# Designing an antibody Fv against Immunity protein 48

The target is Immunity protein 48: MEVSEYFQAANYISDEIFRASKTDTSKMNEQEKQIMGAFCFGALNGYSLENRISTVQIQSAMIAILVQKLQYDPSVAAQFFDFLVKCAEKDYHPTMNVIIHRGVEGYYQLEDSNKLRENISYIHKMVKKYNK

Starting Fv, numbered sequentially along each chain: VH: EVQLQESGPSLVKPSQTLSLTCSVTGDSVTSDFWSWIRKFPGNKLEYMGYIDYRGSSSYHPSLKSRISITRDTSKNQYYLQLNSVTTEDTATYYCASISLDVWGAGTTVTVSS VL: DIVLTQSPATLSVTPGDSVSLSCRASQSIIINLHWYQQKSHESPRLLIKYASELESGIPSRFSGSGSGTDFTLSINSVETEDFGMYFCQQDYDILGTFGGGTKLEIK

The two are predicted to dock like this:
């Protein structure tokens, strides 16, 4: 797949996810950023199940999302990507693993914004419910 | 408001099974991940394991052979079983949410003959 | 396994002093480090999330900093209610490792 094609797909996927969440990414705290980053990572893996995407292409697209949309410093974004890869393995980090798998489902929900929003909202509620 | 309350025996003999209950109020036991943590004499904390919203459990590798975390959804409770205890299992046991921002009051268990 | 080393083990201070508590990780954990306070006969209380984010309801005299392997909890002008144990905890893997703790005590 050409470089511009998978970056365009990644931008579309992440934009739909952020739009469905109705969240201003510039106002997210770190927990919210890690949740949304993990969800987007899951959605890109969902995309890769239907398309021929190399591991390097997924990494490049994910780092671009982390830096450009979630305002991570590039070196931190690279470290966070490595963390997400570890979390994709069962039992490495249980809650992040759930978020990643829900992100895979999120890819198949892109055309149903209500269902996508409900999916994302459930994760935020489950992970951060004790703040107020 | 979510509240957690531990209950169980304060004294257990070596080689027996330690059994503790965490009662959850203000939330469903099926709507979150729920943890057990213990604090040894000398103030060392150990994360023991958790049960997820589906009822599936995962454990610290050092405890895996003798620990069990289960739940009862009808009572809105989850449980710790620790088999074959020794005096080194003497600790204060806490239940907590997975993010460790809500804790029970803790229950002290002494393992002694 | 990720090891968290806290120093000093004990810190004796007079109320009004400002202090810093150290937590060092054996490998990078990015900013996935949390700080807890535990007073005698109480359960642990979350103070700081993700190295530097103050938990709701925690006094602003508490602050956190650091990333990667080196983390610091700072208390500006210690109050009598602040004496007790302080733990760091990593949220990078399932082990959820705690540091050995720092005891903050009155001089």
């Amino acid at each position: 797949m050409e470089v511009s094609e998978y970056f365009q797909a990644a931008n579309y996927i992440s934009d739909e996810i952020f739009r469905a969440s109705k969240t201003d990414t510039s106002k997210m705290n770190e927990q919210e950023k890690q949740i949304m980053g993990a969800f987007c990572f899951g959605a890109l893996n969902g995309y890769s199940l239907e398309n021929r995407i190399s591991t390097v292409q997924i990494q490049s697209a994910m780092i671009a999302i982390l830096v450009q949309k979630l305002q991570y410093d590039p070196s931190v974004a690279a470290q966070f990507f490595d963390f997400l890869v570890k979390c994709a393995e069962k039992d490495y980090h249980p809650t992040m693993n759930v978020i990643i798998h829900r992100g895979v489902e999120g890819y198949y929900q892109l055309e149903d914004s209500n269902k996508l929003r409900e999916n994302i909202s459930y994760i935020h509620k489950m992970v951060k419910k004790y703040n107020k | 408001e979510v509240q957690l309350q531990e209950s169980g025996p304060s004294l257990v003999k070596p080689s027996q099974t330690l059994s503790l209950t965490c009662s959850v109020t203000g939330d469903s036991v099926t709507s979150d991940f729920w943890s057990w943590i213990r604090k040894f004499p000398g103030n060392k904390l150990e994360y023991m394991g958790y049960i997820d919203y589906r009822g599936s459990s995962s454990y610290h590798p050092s405890l895996k052979s003798r620990i069990s975390i289960t739940r009862d959804t009808s009572k809105n409770q989850y449980y710790l079983q620790l088999n074959s205890v020794t005096t080194e299992d003497t600790a204060t046991y806490y239940c907590a949410s997975i993010s460790l921002d809500v804790w029970g009051a803790g229950t002290t268990v002494t393992v002694s003959s | 396994d990720i090891v968290l080393t806290q120093s000093p083990a004990t810190l004796s201070v007079t109320p009004g002093d400002s202090v810093s508590l150290s937590c060092r990780a054996s490998q990078s954990i990015i900013i996935n480090l949390h700080w807890y306070q535990q007073k005698s006969h109480e359960s642990p209380r979350l103070l700081i999330k993700y190295a530097s984010e103050l938990e709701s309801g925690i006094p602003s005299r508490f602050s956190g900093s650091g990333s990667g392997t080196d983390f610091t909890l700072s208390i500006n002008s210690v109050e009598t209610e602040d004496f007790g144990m302080y733990f760091c905890q990593q949220d990078y893997d399932i082990l959820g490792t705690f540091g050995g703790g720092t005891k903050l005590e009155i001089k």

All structures and binding outcomes described here are computed predictions, not measurements.

## Candidate 1

Q: Does the heavy D32G/S58A variant gain or lose affinity for the target?

A: It is predicted to lose a great deal, so the starting design remains the reference. Heavy D32 in CDR-H1 rests against target K129 and hydrogen-bonds to target Y130, whereas glycine only grazes target M126 and Y130. In CDR-H2, alanine lacks the hydroxyl that bonds heavy S58 to target D91. The salt bridge from heavy D27 to target K129 also disappears. Either substitution could be responsible.

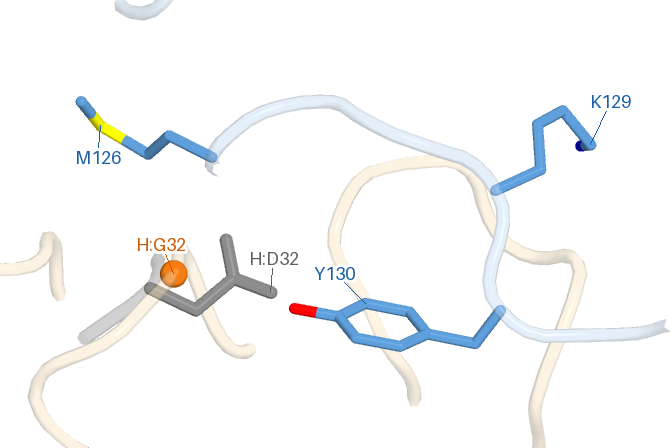
Heavy D32G near target M126, K129 and Y130, with the old side chain gray, the new residue orange and the target's residues blue. Each close-up shows one of several predicted models, with close polar atoms joined by dashes; the discussion ignores those that don't recur across predictions.

## Candidate 2

Q: Is binding preserved with heavy S97P/light I31L?

A: Predicted binding is preserved and improved, and this becomes the reference. Heavy position 97 in CDR-H3 still meets target Y130, and light position 31 in CDR-L1 still meets target E30, while light D91 loses a hydrogen bond to target H93. These contacts do not explain the gain. Proline may stiffen its loop, but neither substitution can be credited alone.

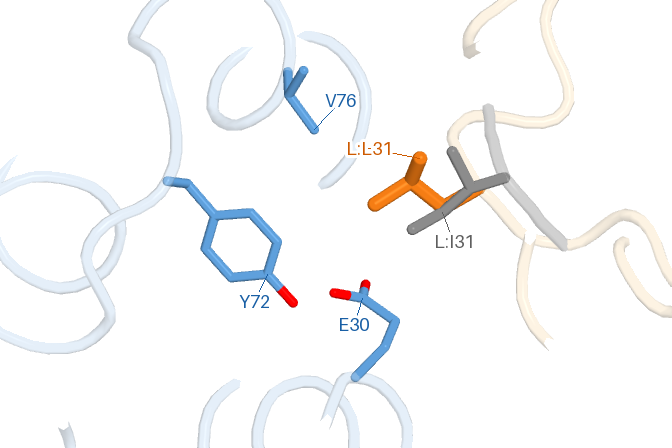
Light I31L with target E30, Y72 and V76.

## Candidate 3

Q: How does predicted affinity change with heavy W34Y?

A: It holds about steady, and the reference keeps tryptophan. Heavy W34 in CDR-H1 only brushes target Y130, and the smaller tyrosine makes no lasting contact, so that touch seems to contribute little.

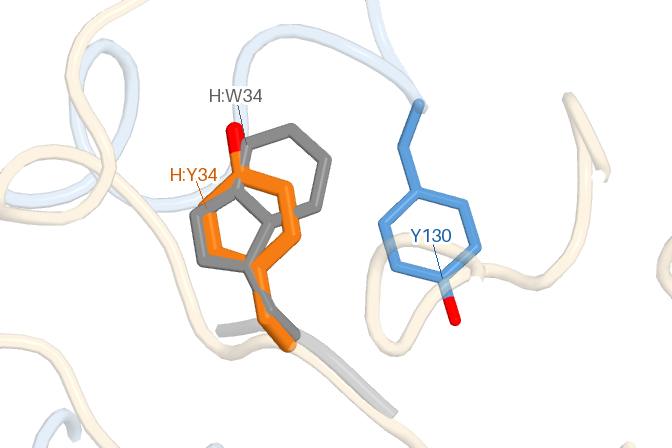
Heavy W34Y with target Y130.

## Candidate 4

Q: Does light N32R/Y50E raise or lower affinity?

A: It lowers predicted affinity sharply, and the reference stands. In CDR-L1, arginine keeps the hydrogen bond from light position 32 to target Q34, adds one to target H93 and leans on target F83. In CDR-L2, glutamate lies against target E30 and Q31, as light Y50 does, and also bonds to target Q34. The added contacts do not account for the loss. Replacing an aromatic ring with a negative charge beside target E30 may be costly, though the arginine could also contribute.

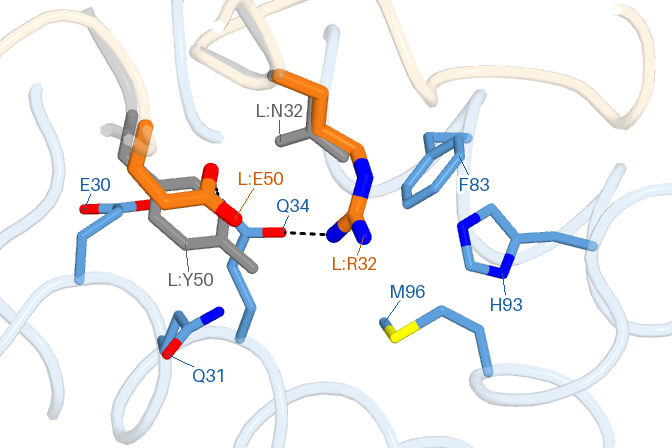
Light N32R/Y50E with target E30, Q31, Q34, F83, H93 and M96.

## Candidate 5

Q: Is binding preserved with heavy D32G alone?

A: It is predicted to improve, making this the new reference. Heavy D32 touches and hydrogen-bonds to target Y130, while glycine merely skims target M126, and heavy D27 loses its salt bridge to target K129. Lost contacts cannot readily explain a gain, but glycine may ease the loop's shape or avoid the cost of partly burying a charge. The result suggests that candidate 1 suffers from heavy S58A, or that glycine helps only in the newer background.

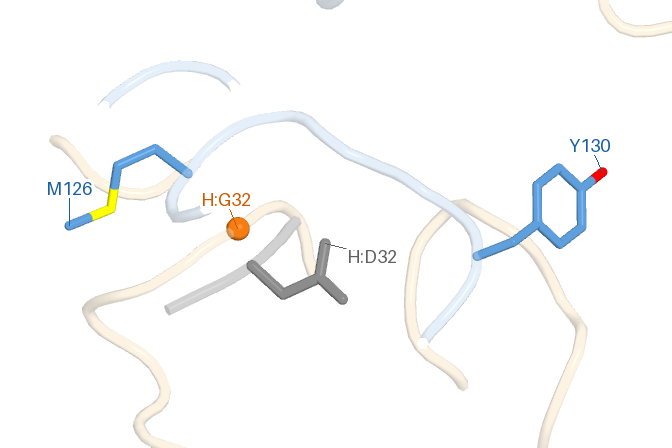
Heavy D32G with target M126 and Y130.

## Candidate 6

Q: What happens to predicted affinity with heavy S31G/light L31I?

A: It falls steeply, and neither substitution is kept. Heavy S31 in CDR-H1 grazes target K125, and glycine grazes target K125 and M126. Light position 31, restored to isoleucine, stays against target E30. Such similar contacts leave the loss unexplained. Adjacent glycines might make the heavy loop too flexible, or the reversal might undo a benefit of leucine.

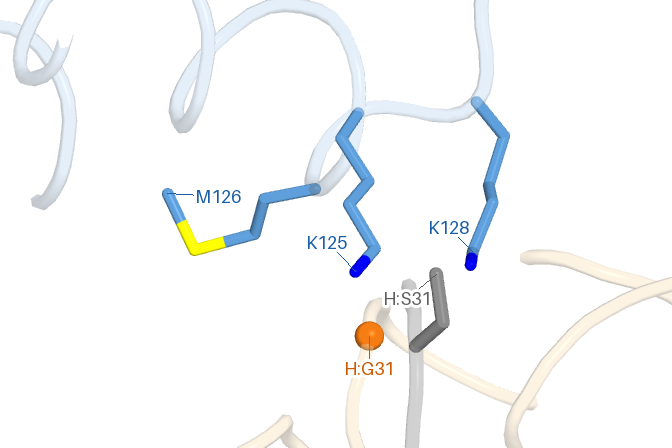
Heavy S31G with target K125, M126 and K128.

## Candidate 7

Q: Does the heavy S99R/light D91N variant gain or lose affinity?

A: It is predicted to lose heavily, leaving the reference unchanged. Heavy S99 in CDR-H3 sits against target K129, while the longer arginine reaches target N131 and K132. Light D91 in CDR-L3 makes a backbone hydrogen bond to target H93, which asparagine scarcely touches.

The whole Fv shifts. Heavy F33 and Y53 now meet target Y130 as heavy D101 leaves it, heavy Y50 leaves target P94, and light I94 loses its backbone bond to target Y92. This rearrangement probably underlies the loss, whichever substitution drives it.

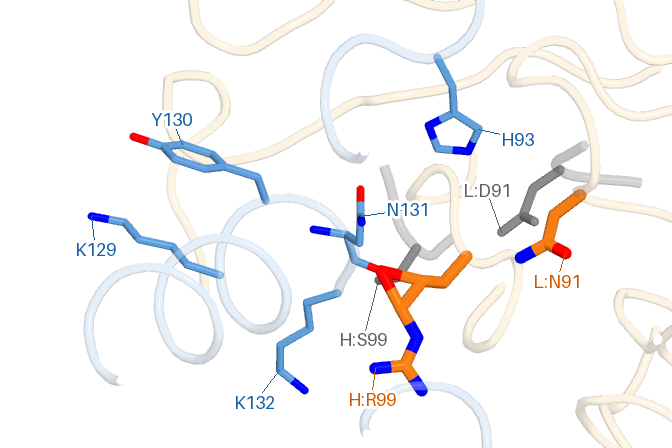
Heavy S99R/light D91N with target H93, K129, Y130, N131 and K132.

## Candidate 8

Q: Is binding preserved in the heavy I98N variant?

A: Yes, predicted binding is essentially preserved, and the reference stays. Heavy I98 in CDR-H3 just reaches target T95, and the polar asparagine finds no steady partner. Heavy F33 and Y50 lose contact with target P94, while heavy Y53 picks up target Y122, which may compensate.

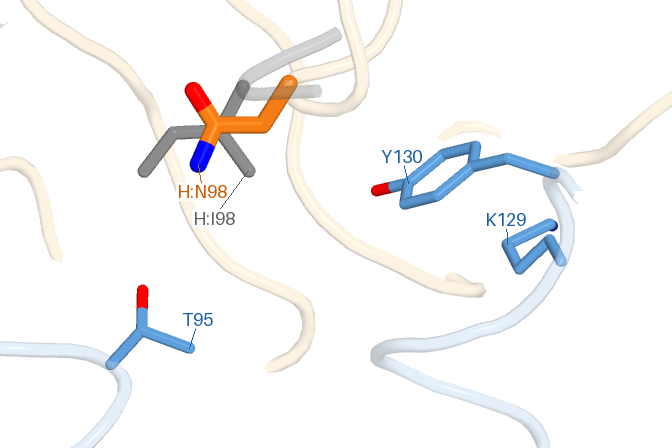
Heavy I98N with target T95, K129 and Y130.

## Candidate 9

Q: How does light D93N affect predicted affinity?

A: It stays about level, and aspartate is retained. At this CDR-L3 position, both side chains rest against target Y92. They are similar in shape, so the negative charge appears dispensable.

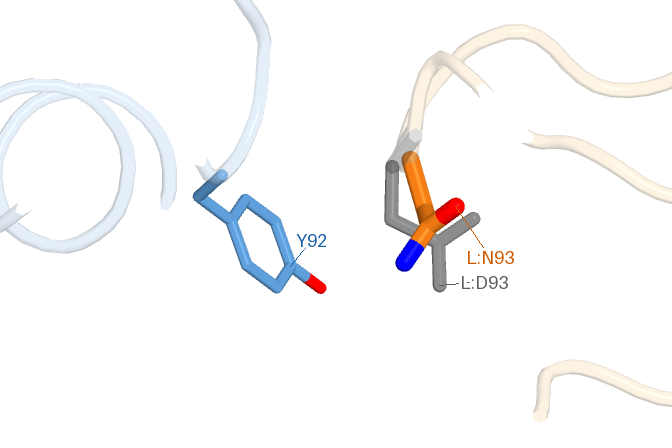
Light D93N with target Y92.

## Candidate 10

Q: Does the light Y92W variant gain or lose affinity?

A: It loses predicted affinity and is not carried forward. Light Y92 in CDR-L3 nestles against target F83, K86 and Y92 and hydrogen-bonds to that lysine. Tryptophan keeps only target F83, while light I30 loses that residue and gains target V76. The bulkier ring, which has no hydroxyl, seems a poorer match for this partly aromatic, partly polar patch.

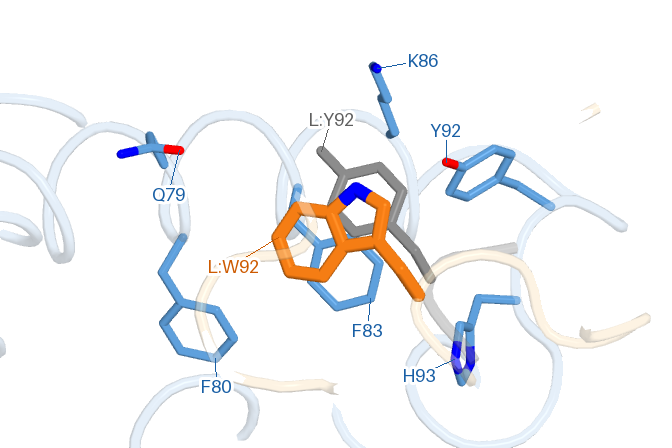
Light Y92W with target Q79, F80, F83, K86, Y92 and H93.

## Candidate 11

Q: Is binding preserved with light Y50F/Y92E?

A: No, predicted binding is greatly reduced, and both tyrosines stay. In the reference, light Y50 lies against target E30 and Q31, and light Y92 against target F83, K86 and Y92. The variant cannot be placed reliably on the target, so its contacts are unknown. Losing the ring at light position 92 is a plausible cause, but losing the light Y50 hydroxyl may matter too.

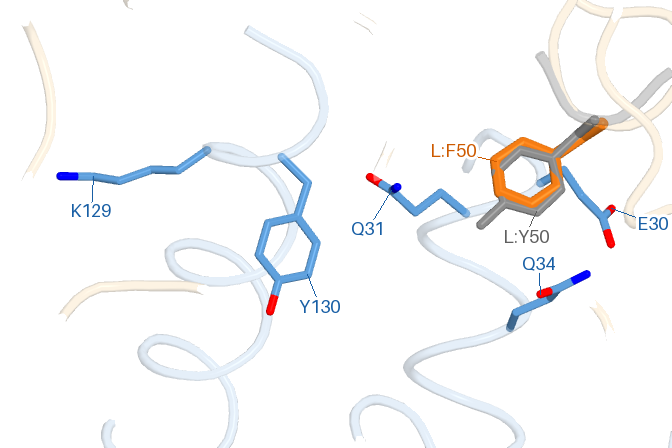
Light Y50F with target E30, Q31, Q34, K129 and Y130.

## Candidate 12

Q: What does light L31K do to predicted affinity?

A: Predicted affinity falls, so the reference keeps leucine. Both side chains touch target E30, but lysine forms no salt bridge despite its opposite charge. The contacts give no clear cause, although lysine may pay for shedding water without gaining a bond in return.

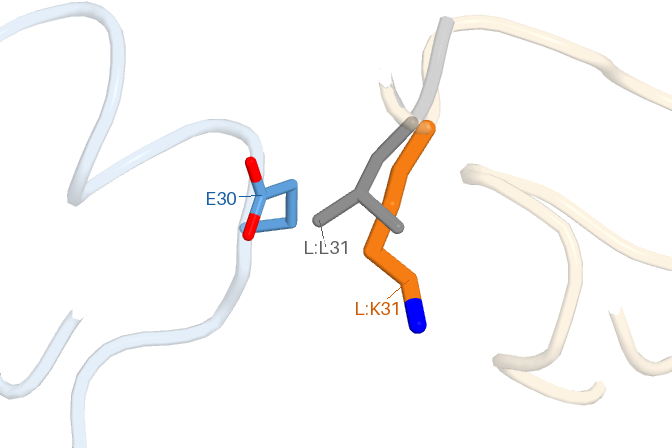
Light L31K with target E30.

## Candidate 13

Q: Does heavy I98V raise or lower affinity?

A: Neither; predicted affinity is about the same, and isoleucine remains. The shorter valine gives up the faint touch on target T95, and heavy F33 leaves target P94. Meanwhile, heavy Y53 meets target Y122 and light E55 hydrogen-bonds to target N131. Together with candidate 8, this suggests a tolerant position.

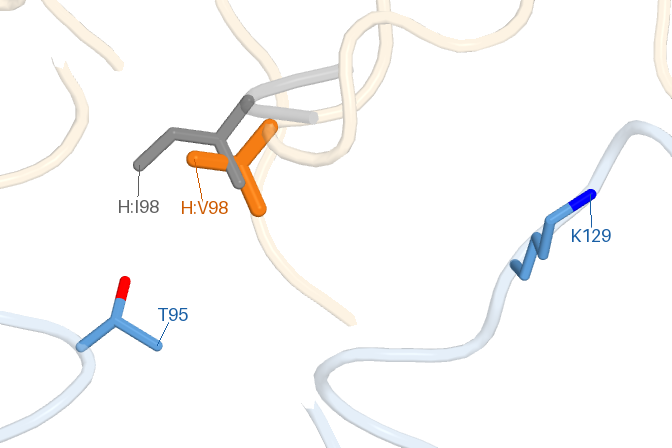
Heavy I98V with target T95 and K129.

## Candidate 14

Q: Is binding preserved with heavy Y53R/S58I?

A: No, it is predicted to be much weaker, and the reference stands. Heavy Y53 in CDR-H2 lies on the hydrophobic target residues V98 and M126. Arginine keeps target M126 and hydrogen-bonds to target Y122, but loses target V98. Heavy S58 by now only grazes target D91, and isoleucine makes no lasting contact. Light E53 also sits close to the like-charged target E30. Poorer hydrophobic packing may contribute, but so may losing the serine, which candidate 1 also replaces.

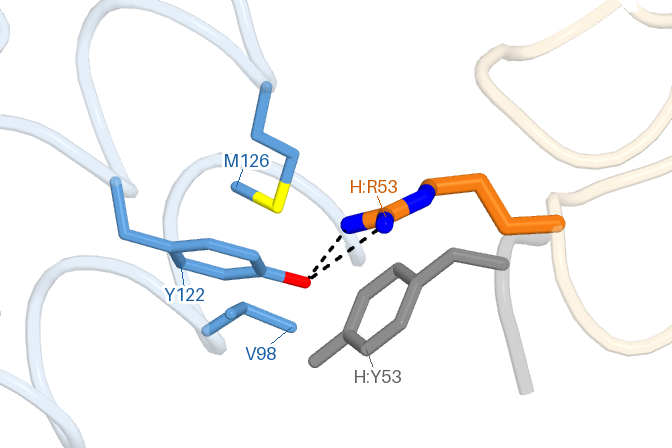
Heavy Y53R with target V98, Y122 and M126.

## Candidate 15

Q: How does predicted affinity respond to light I94V?

A: It holds roughly steady, and the reference is unchanged. At this CDR-L3 position, valine drops isoleucine's contact with target D91 but still touches target P94 and keeps the backbone-to-backbone hydrogen bond with target Y92. The retained interactions are probably the more important ones.

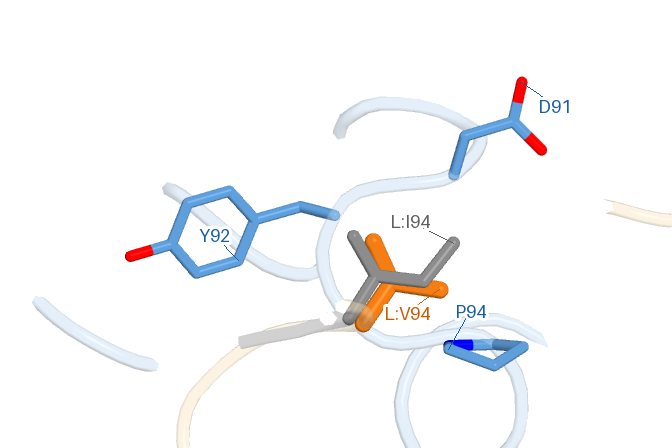
Light I94V with target D91, Y92 and P94.

## Candidate 16

Q: Does the heavy G32L variant gain or lose affinity?

A: The prediction is a large loss, so glycine stays. Leucine presses against target M126, which glycine only skims, but heavy D101 loses contact with target Y130. Since glycine also outperforms aspartate in candidate 5, small size or backbone freedom seems to matter more here than direct contact.

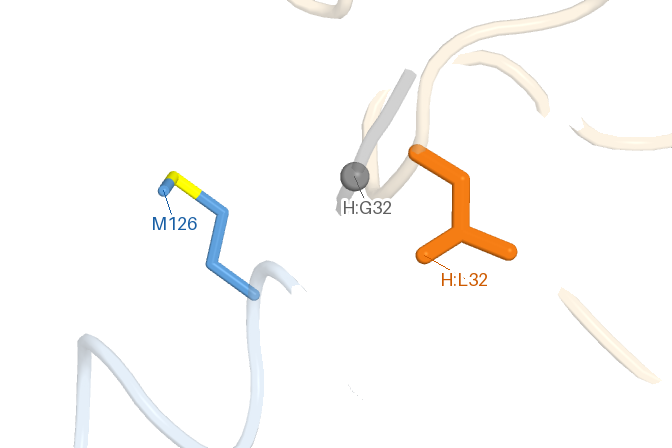
Heavy G32L with target M126.

## What the predictions favor

The best design overall is candidate 5, which carries heavy D32G/S97P and light I31L. It has a confidently modelled interface and is predicted to bind far better than the starting Fv.

Its sequence is: VH: EVQLQESGPSLVKPSQTLSLTCSVTGDSVTSGFWSWIRKFPGNKLEYMGYIDYRGSSSYHPSLKSRISITRDTSKNQYYLQLNSVTTEDTATYYCAPISLDVWGAGTTVTVSS VL: DIVLTQSPATLSVTPGDSVSLSCRASQSIILNLHWYQQKSHESPRLLIKYASELESGIPSRFSGSGSGTDFTLSINSVETEDFGMYFCQQDYDILGTFGGGTKLEIK

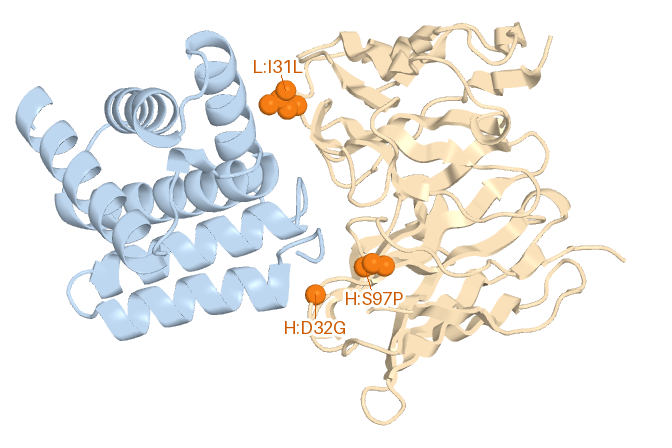
The whole final complex, with the target pale blue, the binder pale orange and side chains that differ from the start as orange spheres.

The predictions favor aromatic side chains across the interface. Light Y92 fits against target F83, K86 and Y92, and light Y50 against target E30 and Q31. Heavy Y53 covers target V98 and M126, while heavy F33 and Y50 meet target P94. Of these, only light Y92 is varied alone, so the case for tyrosine is clearest there.

Around them, light I30 supplies a hydrophobic contact with target F80 and F83, and heavy S99 and D101 meet target K129 and Y130. The polar light S28 and N32 bond to target Q79 and Q34, and backbone hydrogen bonds tie light D91 and I94 to target H93 and Y92.

Glycine is favored at heavy position 32, as is the pairing of heavy P97 with light L31. Heavy position 98 tolerates asparagine or valine, light 93 asparagine, light 94 valine and heavy 34 tyrosine. The predictions argue against leucine at heavy 32, lysine at light 31 and tryptophan at light 92. They also disfavor the paired substitutions that put a charge in place of an interface tyrosine, replace heavy S58 or shift the Fv, even when new contacts appear.